# Fitting a nanobody to SsrA-binding protein

How does a small binder hold a surface where charged side chains, exposed backbone and hydrophobic patches lie side by side? Covering a hydrophobic patch is usually favorable, but covering a polar group strips away its water, and the binder has to offer something in return. That was the problem posed by this stretch of loops and strands on bacterial SsrA-binding protein.

The target sequence was: MKIFNRRAKHDYFLLESIEAGIALTGNEAKSLLLGRAELGSSFVRIRDGEAWLVGVNIPPHGGIQGHDPLRLRKLLLNKEEITSLETKMKQQKLTLVPVSLYNKGRLIKAKLALARGKRQFEKREAKRRKDLDREAEIALKDR

The starting nanobody was: EVQLVESGGGVVQPGGSLRLSCVASRILVSENIMAWYRQTPGNQRDWLATIYPNGILLYADSVKGRFTVSRDNAKNTVYLQMNSLRPEDTALYYCRDVTDNYWGQGTLVTVSS

Structure prediction before any mutation:
Amino acid sequence: MKIFNRRAKHDYFLLESIEAGIALTGNEAKSLLLGRAELGSSFVRIRDGEAWLVGVNIPPHGGIQGHDPLRLRKLLLNKEEITSLETKMKQQKLTLVPVSLYNKGRLIKAKLALARGKRQFEKREAKRRKDLDREAEIALKDR
Amino acid sequence: EVQLVESGGGVVQPGGSLRLSCVASRILVSENIMAWYRQTPGNQRDWLATIYPNGILLYADSVKGRFTVSRDNAKNTVYLQMNSLRPEDTALYYCRDVTDNYWGQGTLVTVSS
Repeated sequence: MKIFNRRAKHDYFLLESIEAGIALTGNEAKSLLLGRAELGSSFVRIRDGEAWLVGVNIPPHGGIQGHDPLRLRKLLLNKEEITSLETKMKQQKLTLVPVSLYNKGRLIKAKLALARGKRQFEKREAKRRKDLDREAEIALKDR
Repeated sequence: EVQLVESGGGVVQPGGSLRLSCVASRILVSENIMAWYRQTPGNQRDWLATIYPNGILLYADSVKGRFTVSRDNAKNTVYLQMNSLRPEDTALYYCRDVTDNYWGQGTLVTVSS
């Protein structure tokens, strides 16, 4: 099984890549093995030393209730890898995006790439606004 | 800081239609992954539909063919058109900004005879 982010090369200049594991539920793993996921506009967010896969839609297998196809999913990377990625993202103003999901034996892996947006000004402006809003909210709470 | 305000809920008979609106502030609906969920008392929120910035639309099987998600970027609004409504569609309907993980307060839809 291999699922591609068909929008990645259209939206980004893709730079170096790294392989990561994904913390999945059993139901999510079943859907992925059937090739069922949408990766467009998804990205990786690093927060508090953890890497999270955001915006990947994995539909439920078998119509189970309570499944959230947009659940945040932890990426399995060691601390050194997460620190290195976060440093490069900050210093070089890059994002981190999933390029593909695939099985490697019984495990499901993600190929992640550091990426520079082809329309970076629009994306940077939106992110900058969100970051400023978050920082202002935190400062108000600390009063 | 992000505000999502749902509207358009109400009481409708089975087979009827409603259109829900979600007006966003401090984000652009055209740049964020936006989704609709619903919730009945005592249950977790159920995902219904997603609209991606690139225009891709995804639907839960339970609503596919009956519900349509769309957006109007000029009004910064996401819509959920609900057709062929059934009593089991009775719920509180939420708009979600998936990208930043913000939720609206919900709008109530009641489908009854």

Numbering runs sequentially along each chain and follows no antibody scheme. Every structure and verdict here came from prediction, with no affinity measured. Each candidate carried one substitution and was compared with the parent, meaning the best design up to that point.

## N54D

The first candidate put aspartate in place of the binder's N54, a CDR2 residue that only grazed target R7 and S41. It was inferior by the score, so N54 stayed.

D54 did form a salt bridge with target R7, but binder I33 lost its packing on target S41. Perhaps the ion pair could not repay that loss together with the cost of taking water away from a carboxylate.

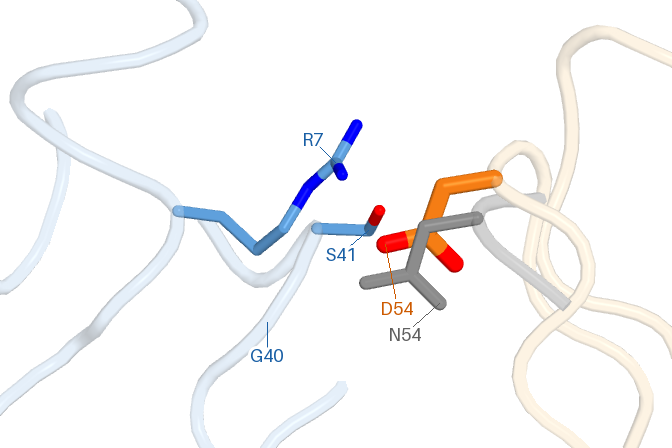
N54D is shown with the old side chain in gray, the new one in orange, and target R7, G40 and S41 in blue. Only one of the repeated predictions is pictured each time, with dashes for its possible hydrogen bonds; only those that persist from model to model count as bonds in the text.

## I33V

In CDR1, binder I33 rested against target S41 and G55, and valine shortened it by one carbon. This substitution was expected to help, and the candidate became the parent.

V33 itself only brushed target F43, but the binder shifted. Its Y52 moved its packing from target E38 and G40 to S41 and G55, and its N54 gained a hydrogen bond to S41, while its P53 came away from that serine. The benefit plausibly came from this reseating of CDR2.

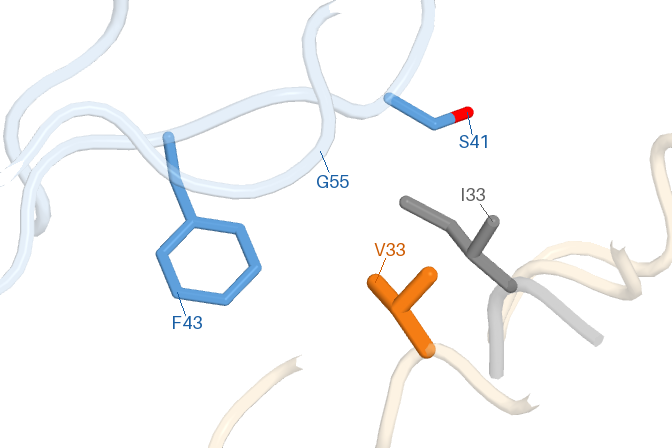
I33V is shown with target S41, F43 and G55.

## Y52F

Binder Y52, in CDR2, now lay against target S41 and G55 and hydrogen-bonded to the G55 backbone. Phenylalanine kept the ring and removed the hydroxyl. By the score, the candidate was far inferior, and it was dropped.

No reliable placement of the binder emerged, so there were no new contacts to read. Since only the hydroxyl had gone, its bond to the target backbone was probably an important anchor.

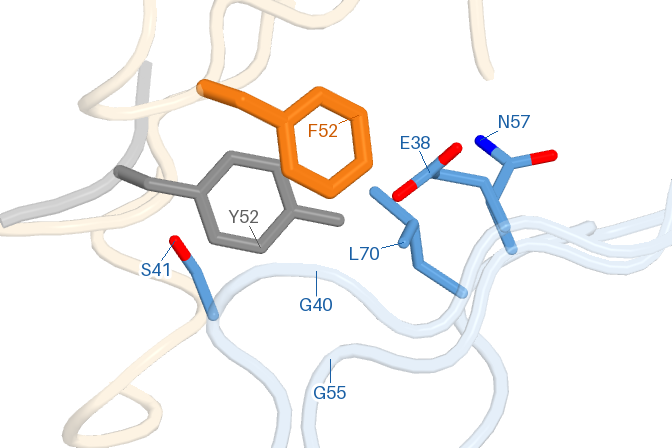
Y52F is shown with target E38, G40, S41, G55, N57 and L70.

## T99Y

Over in CDR3, binder T99 touched target F43 and used its own backbone to hydrogen-bond with target R45. Replacing it with tyrosine was expected to hurt, and threonine was retained.

Y99 kept both contacts and also reached target S41, packing against it and bonding to its backbone. But the binder moved: its Y52 traded packing on target S41 and G55 for contacts with E38 and N57, and its N54 lost the bond to S41. The large ring may have competed with CDR2 for the same patch.

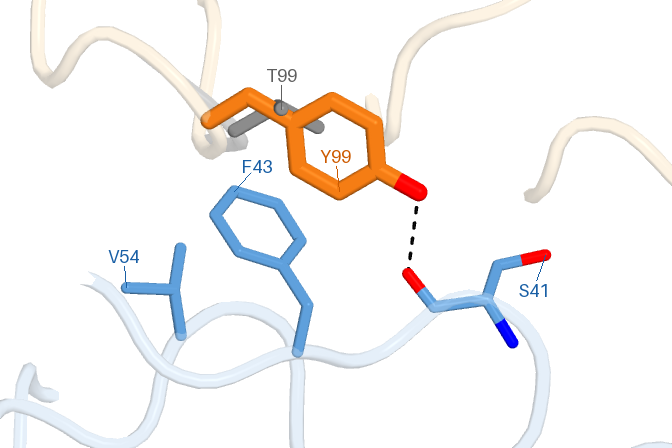
T99Y is shown near target S41, F43 and V54, with the old binder overlaid on the new pose.

## Y52N

Another candidate exchanged binder Y52, with its hold on target S41 and G55, for asparagine. The change was expected to hurt badly and was not kept.

The prediction gave no trustworthy pose. Asparagine can donate a hydrogen bond, but it presumably lacked the reach and broad packing surface of tyrosine.

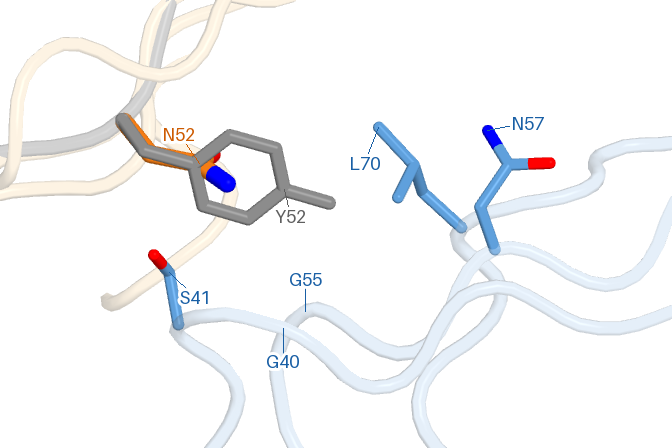
The Y52N variant is laid onto the parent's pose beside target G40, S41, G55, N57 and L70.

## T50D

Binder T50, in CDR2, sat against L70 in a target loop. With aspartate there, the candidate scored as far inferior, and the parent stood.

The binder could not be placed with confidence. A likely reason was that threonine offered the leucine a methyl group, whereas aspartate brought a charge that a hydrocarbon surface could not stabilize.

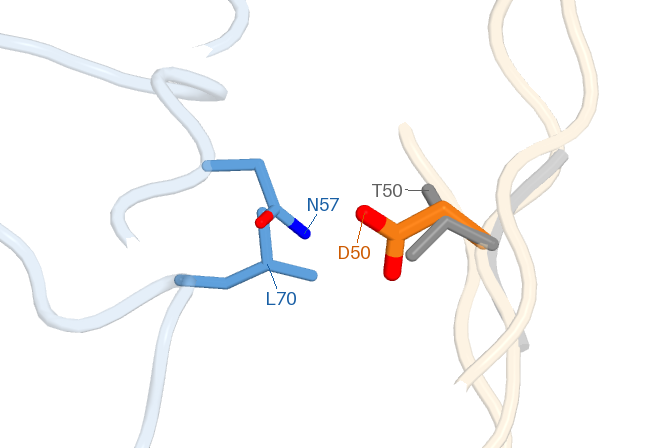
The T50D variant is laid onto the parent's pose beside target N57 and L70.

## V33P

Proline then replaced binder V33, the CDR1 residue in light contact with target F43. This was expected to do considerable harm, so valine remained.

P33 just grazed target S41. The pose shifted, and packing was lost between binder Y52 and target G55, and between binder I56 and target R7. Proline restricts the backbone and lacks an amide hydrogen, so it may have distorted the support for neighboring CDR2.

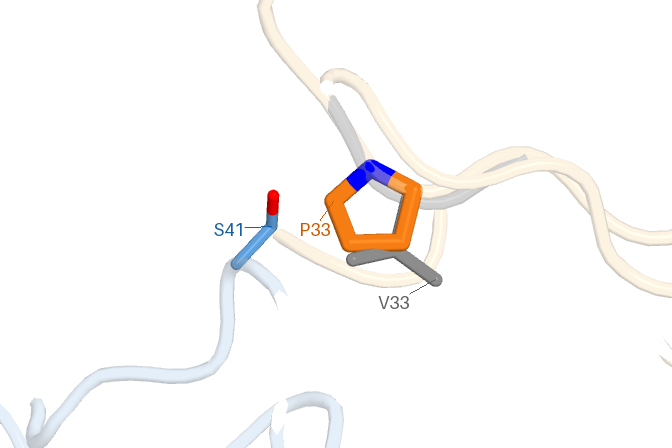
V33P is shown near target S41, with the old binder overlaid on the new pose.

## L58N

Binder L58, in CDR2, leaned on target E38 and N57, and asparagine offered a polar side chain of similar size. The candidate was superior by the score and took over as parent, carrying V33 and N58.

N58 made only glancing contact with target N57, so the contacts did not explain the gain. An amide may have suited these polar neighbors, at least in this parent.

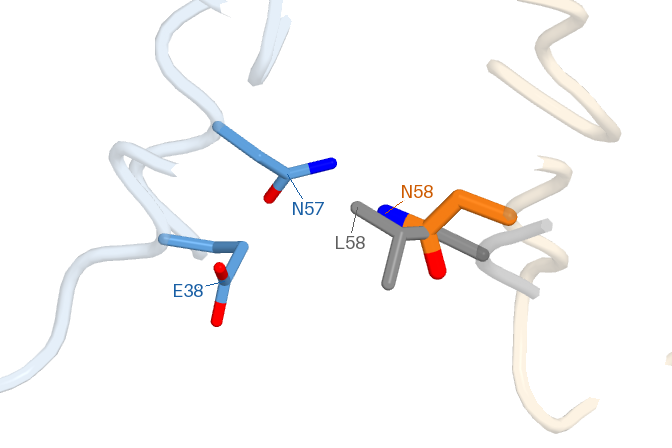
L58N is shown with target E38 and N57.

## N101G

In CDR3, binder N101 lay against target L72, and glycine removed its side chain altogether. The result was far inferior by the score and was set aside.

G101 had no lasting contact with the target, and binder T99 also lost its packing on target F43. That second loss suggested that glycine had loosened the loop beyond the substituted position.

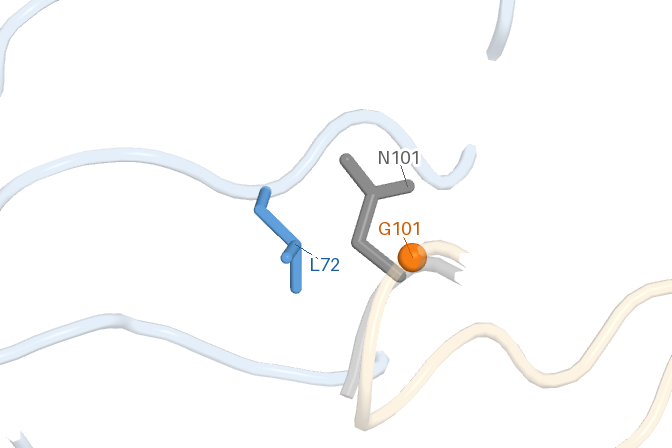
N101G is shown with target L72.

## Y52H

Histidine, both aromatic and able to hydrogen-bond, was tried in place of binder Y52, which still covered target S41 and bonded to the G55 backbone. It was expected to hurt severely, and tyrosine stayed.

No dependable pose was found. The smaller ring probably could not put a donor where the tyrosine hydroxyl had been.

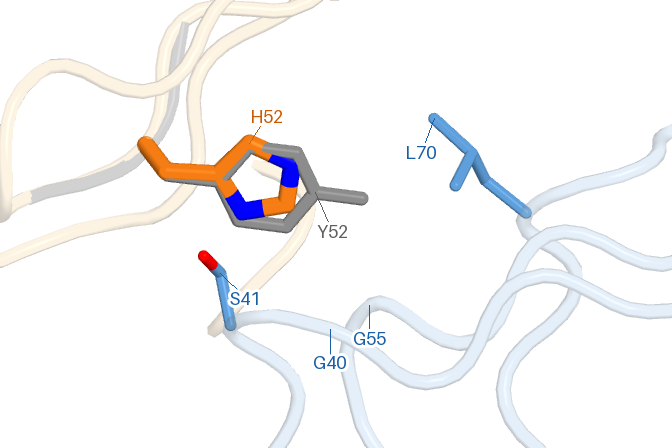
The Y52H variant is laid onto the parent's pose beside target G40, S41, G55 and L70.

## N32D

Binder N32, in CDR1, lightly touched target R45, and aspartate introduced a negative charge near that arginine. The score marked this candidate as far inferior, and it went no further.

No salt bridge appeared, and D32 held no steady contact with the target. Opposite charges in the same neighborhood need not pair, though the contacts left the size of the penalty unexplained.

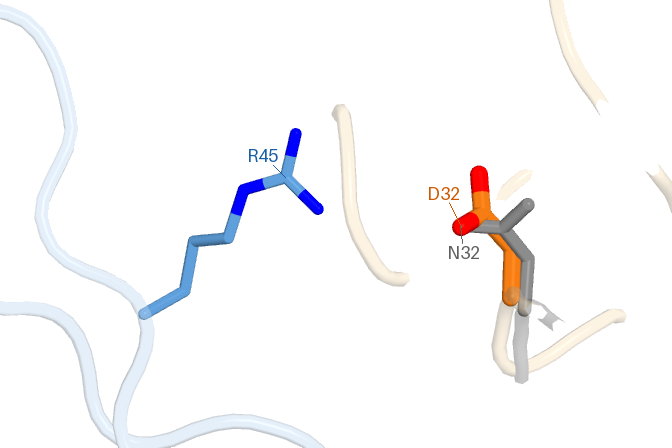
N32D is shown with target R45.

## Y52S

Serine kept a hydroxyl at binder position 52 but removed the ring that lay on target S41 and G55. This substitution was expected to hurt greatly and was discarded.

S52 still touched target S41, but both the packing and the hydrogen bond at G55 were gone. In the shifted pose, binder N54 switched its bond from target S41 to D11, and binder I56 met target G40. Apparently the hydroxyl needed the ring to carry it out to G55.

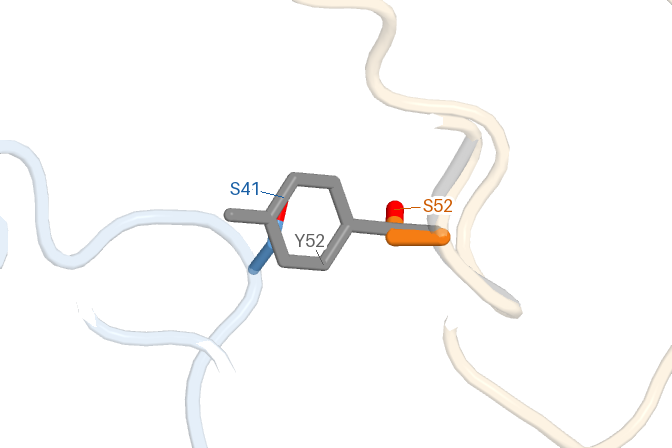
Y52S is shown near target S41, with the old binder overlaid on the new pose.

## P53I

Next door in CDR2, binder P53 had no consistent contact with the target. Changing it to isoleucine gave a candidate that was superior by the score, and I53 joined V33 and N58 in the parent.

I53 packed against F43 on a target strand, and binder N58 gained a hydrogen bond to target E38. A branched hydrocarbon suits an aromatic surface, which probably accounted for some of the gain; releasing the proline constraint may also have let the loop adjust.

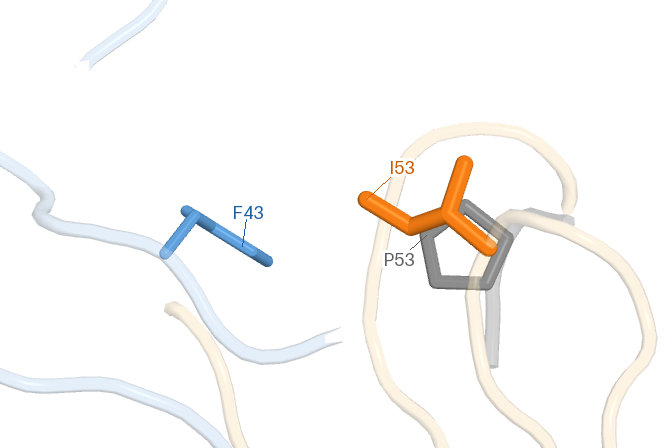
P53I is shown with target F43.

## N58L

With binder N58 now hydrogen-bonded to target E38, a candidate restored the original leucine. It was expected to make little difference, and the parent kept N58.

L58 gave up the hydrogen bond and packed against target N57, seemingly an even trade. The earlier advantage of asparagine therefore appeared to depend on the rest of the loop.

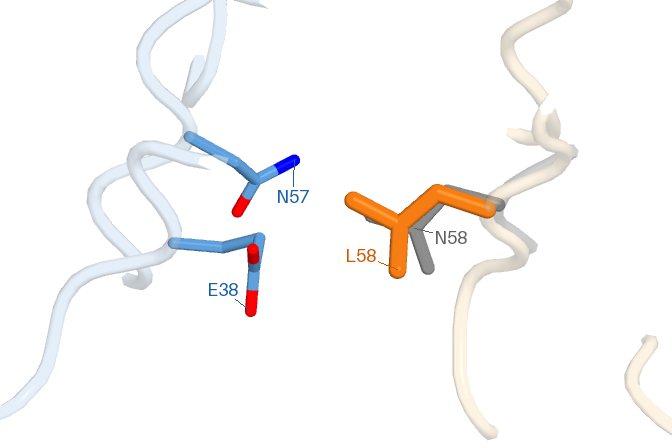
N58L is shown with target E38 and N57.

## Y52S beside I53

Serine again replaced binder Y52 at its contact with target S41 and G55, this time with I53 as its neighbor. The candidate was far inferior by the score, leaving the parent unchanged.

S52 touched only S41, and binder N54 again turned from target S41 to D11. Binder N58 also lost its bond to target E38, and binder D100 its salt bridge with target R47. The tyrosine seemed to help align contacts well beyond its own.

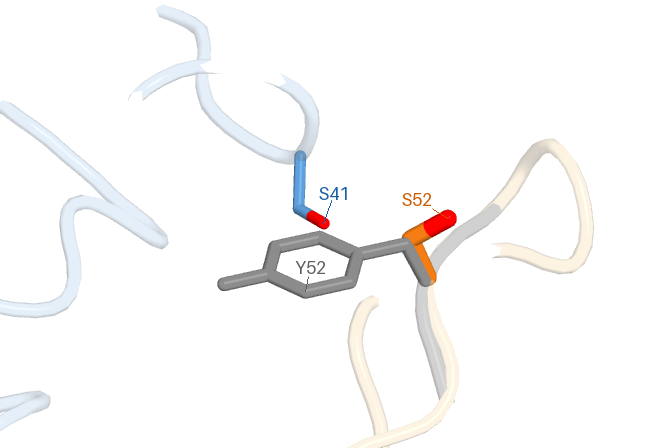
Y52S is shown beside target S41, with the parent overlaid on the candidate's pose.

## R96L

At the base of CDR3, binder R96 formed a salt bridge with target D68. Leucine, shorter and uncharged, was expected to hurt substantially, and arginine was kept.

The binder adopted a different pose, in which L96 merely brushed the target's C-terminal R143. The ion pair with D68 had probably helped to fix the orientation of the whole nanobody.

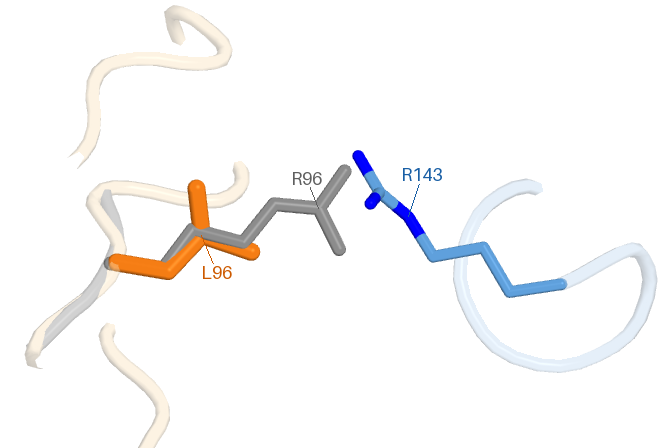
R96L is shown near target R143, with the old binder overlaid on the new pose.

## I33V, P53I and L58N together

The best design carried these three substitutions. It was far superior to the start by the score, and its interface was predicted with confidence.

Its sequence was: EVQLVESGGGVVQPGGSLRLSCVASRILVSENVMAWYRQTPGNQRDWLATIYINGILNYADSVKGRFTVSRDNAKNTVYLQMNSLRPEDTALYYCRDVTDNYWGQGTLVTVSS

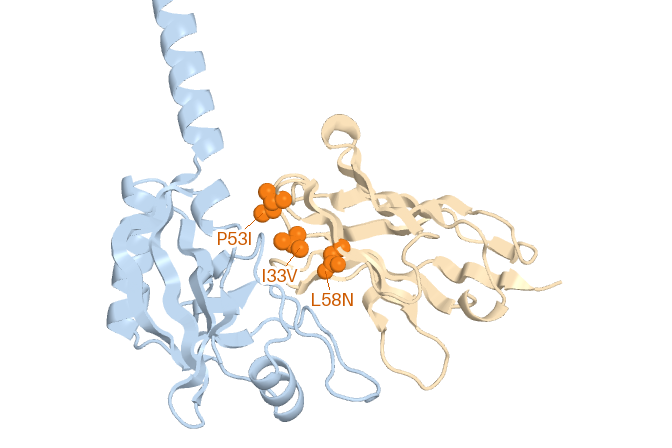
The whole final complex is shown with the target in pale blue, the binder in pale orange, and the side chains changed by I33V, P53I and L58N as orange spheres.

So what did this target want? The predictions favored polar anchors with the reach to meet their partners: binder Y52 at the backbone of target G55, and binder R96 at target D68. In the final model, binder Y37 also bonded to D68, binder N54 to target S41, and binder D100 paired with target R45 and R47, although Y37 and D100 were never varied.

Around those anchors, the predictions favored modestly sized, uncharged side chains on the hydrophobic patches. Binder V33, I53 and T99 gathered on target F43, binder T50 joined the untested W47 and V98 on target L70, and binder N101 covered target L72. Binder position 58 accepted either asparagine or leucine once I53 was present.

On the binder, the predictions argued against aspartate at 32, 50 or 54, proline at 33, glycine at 101 and a bulky tyrosine at 99. They also strongly disfavored trading R96 for leucine, and every replacement tried for Y52.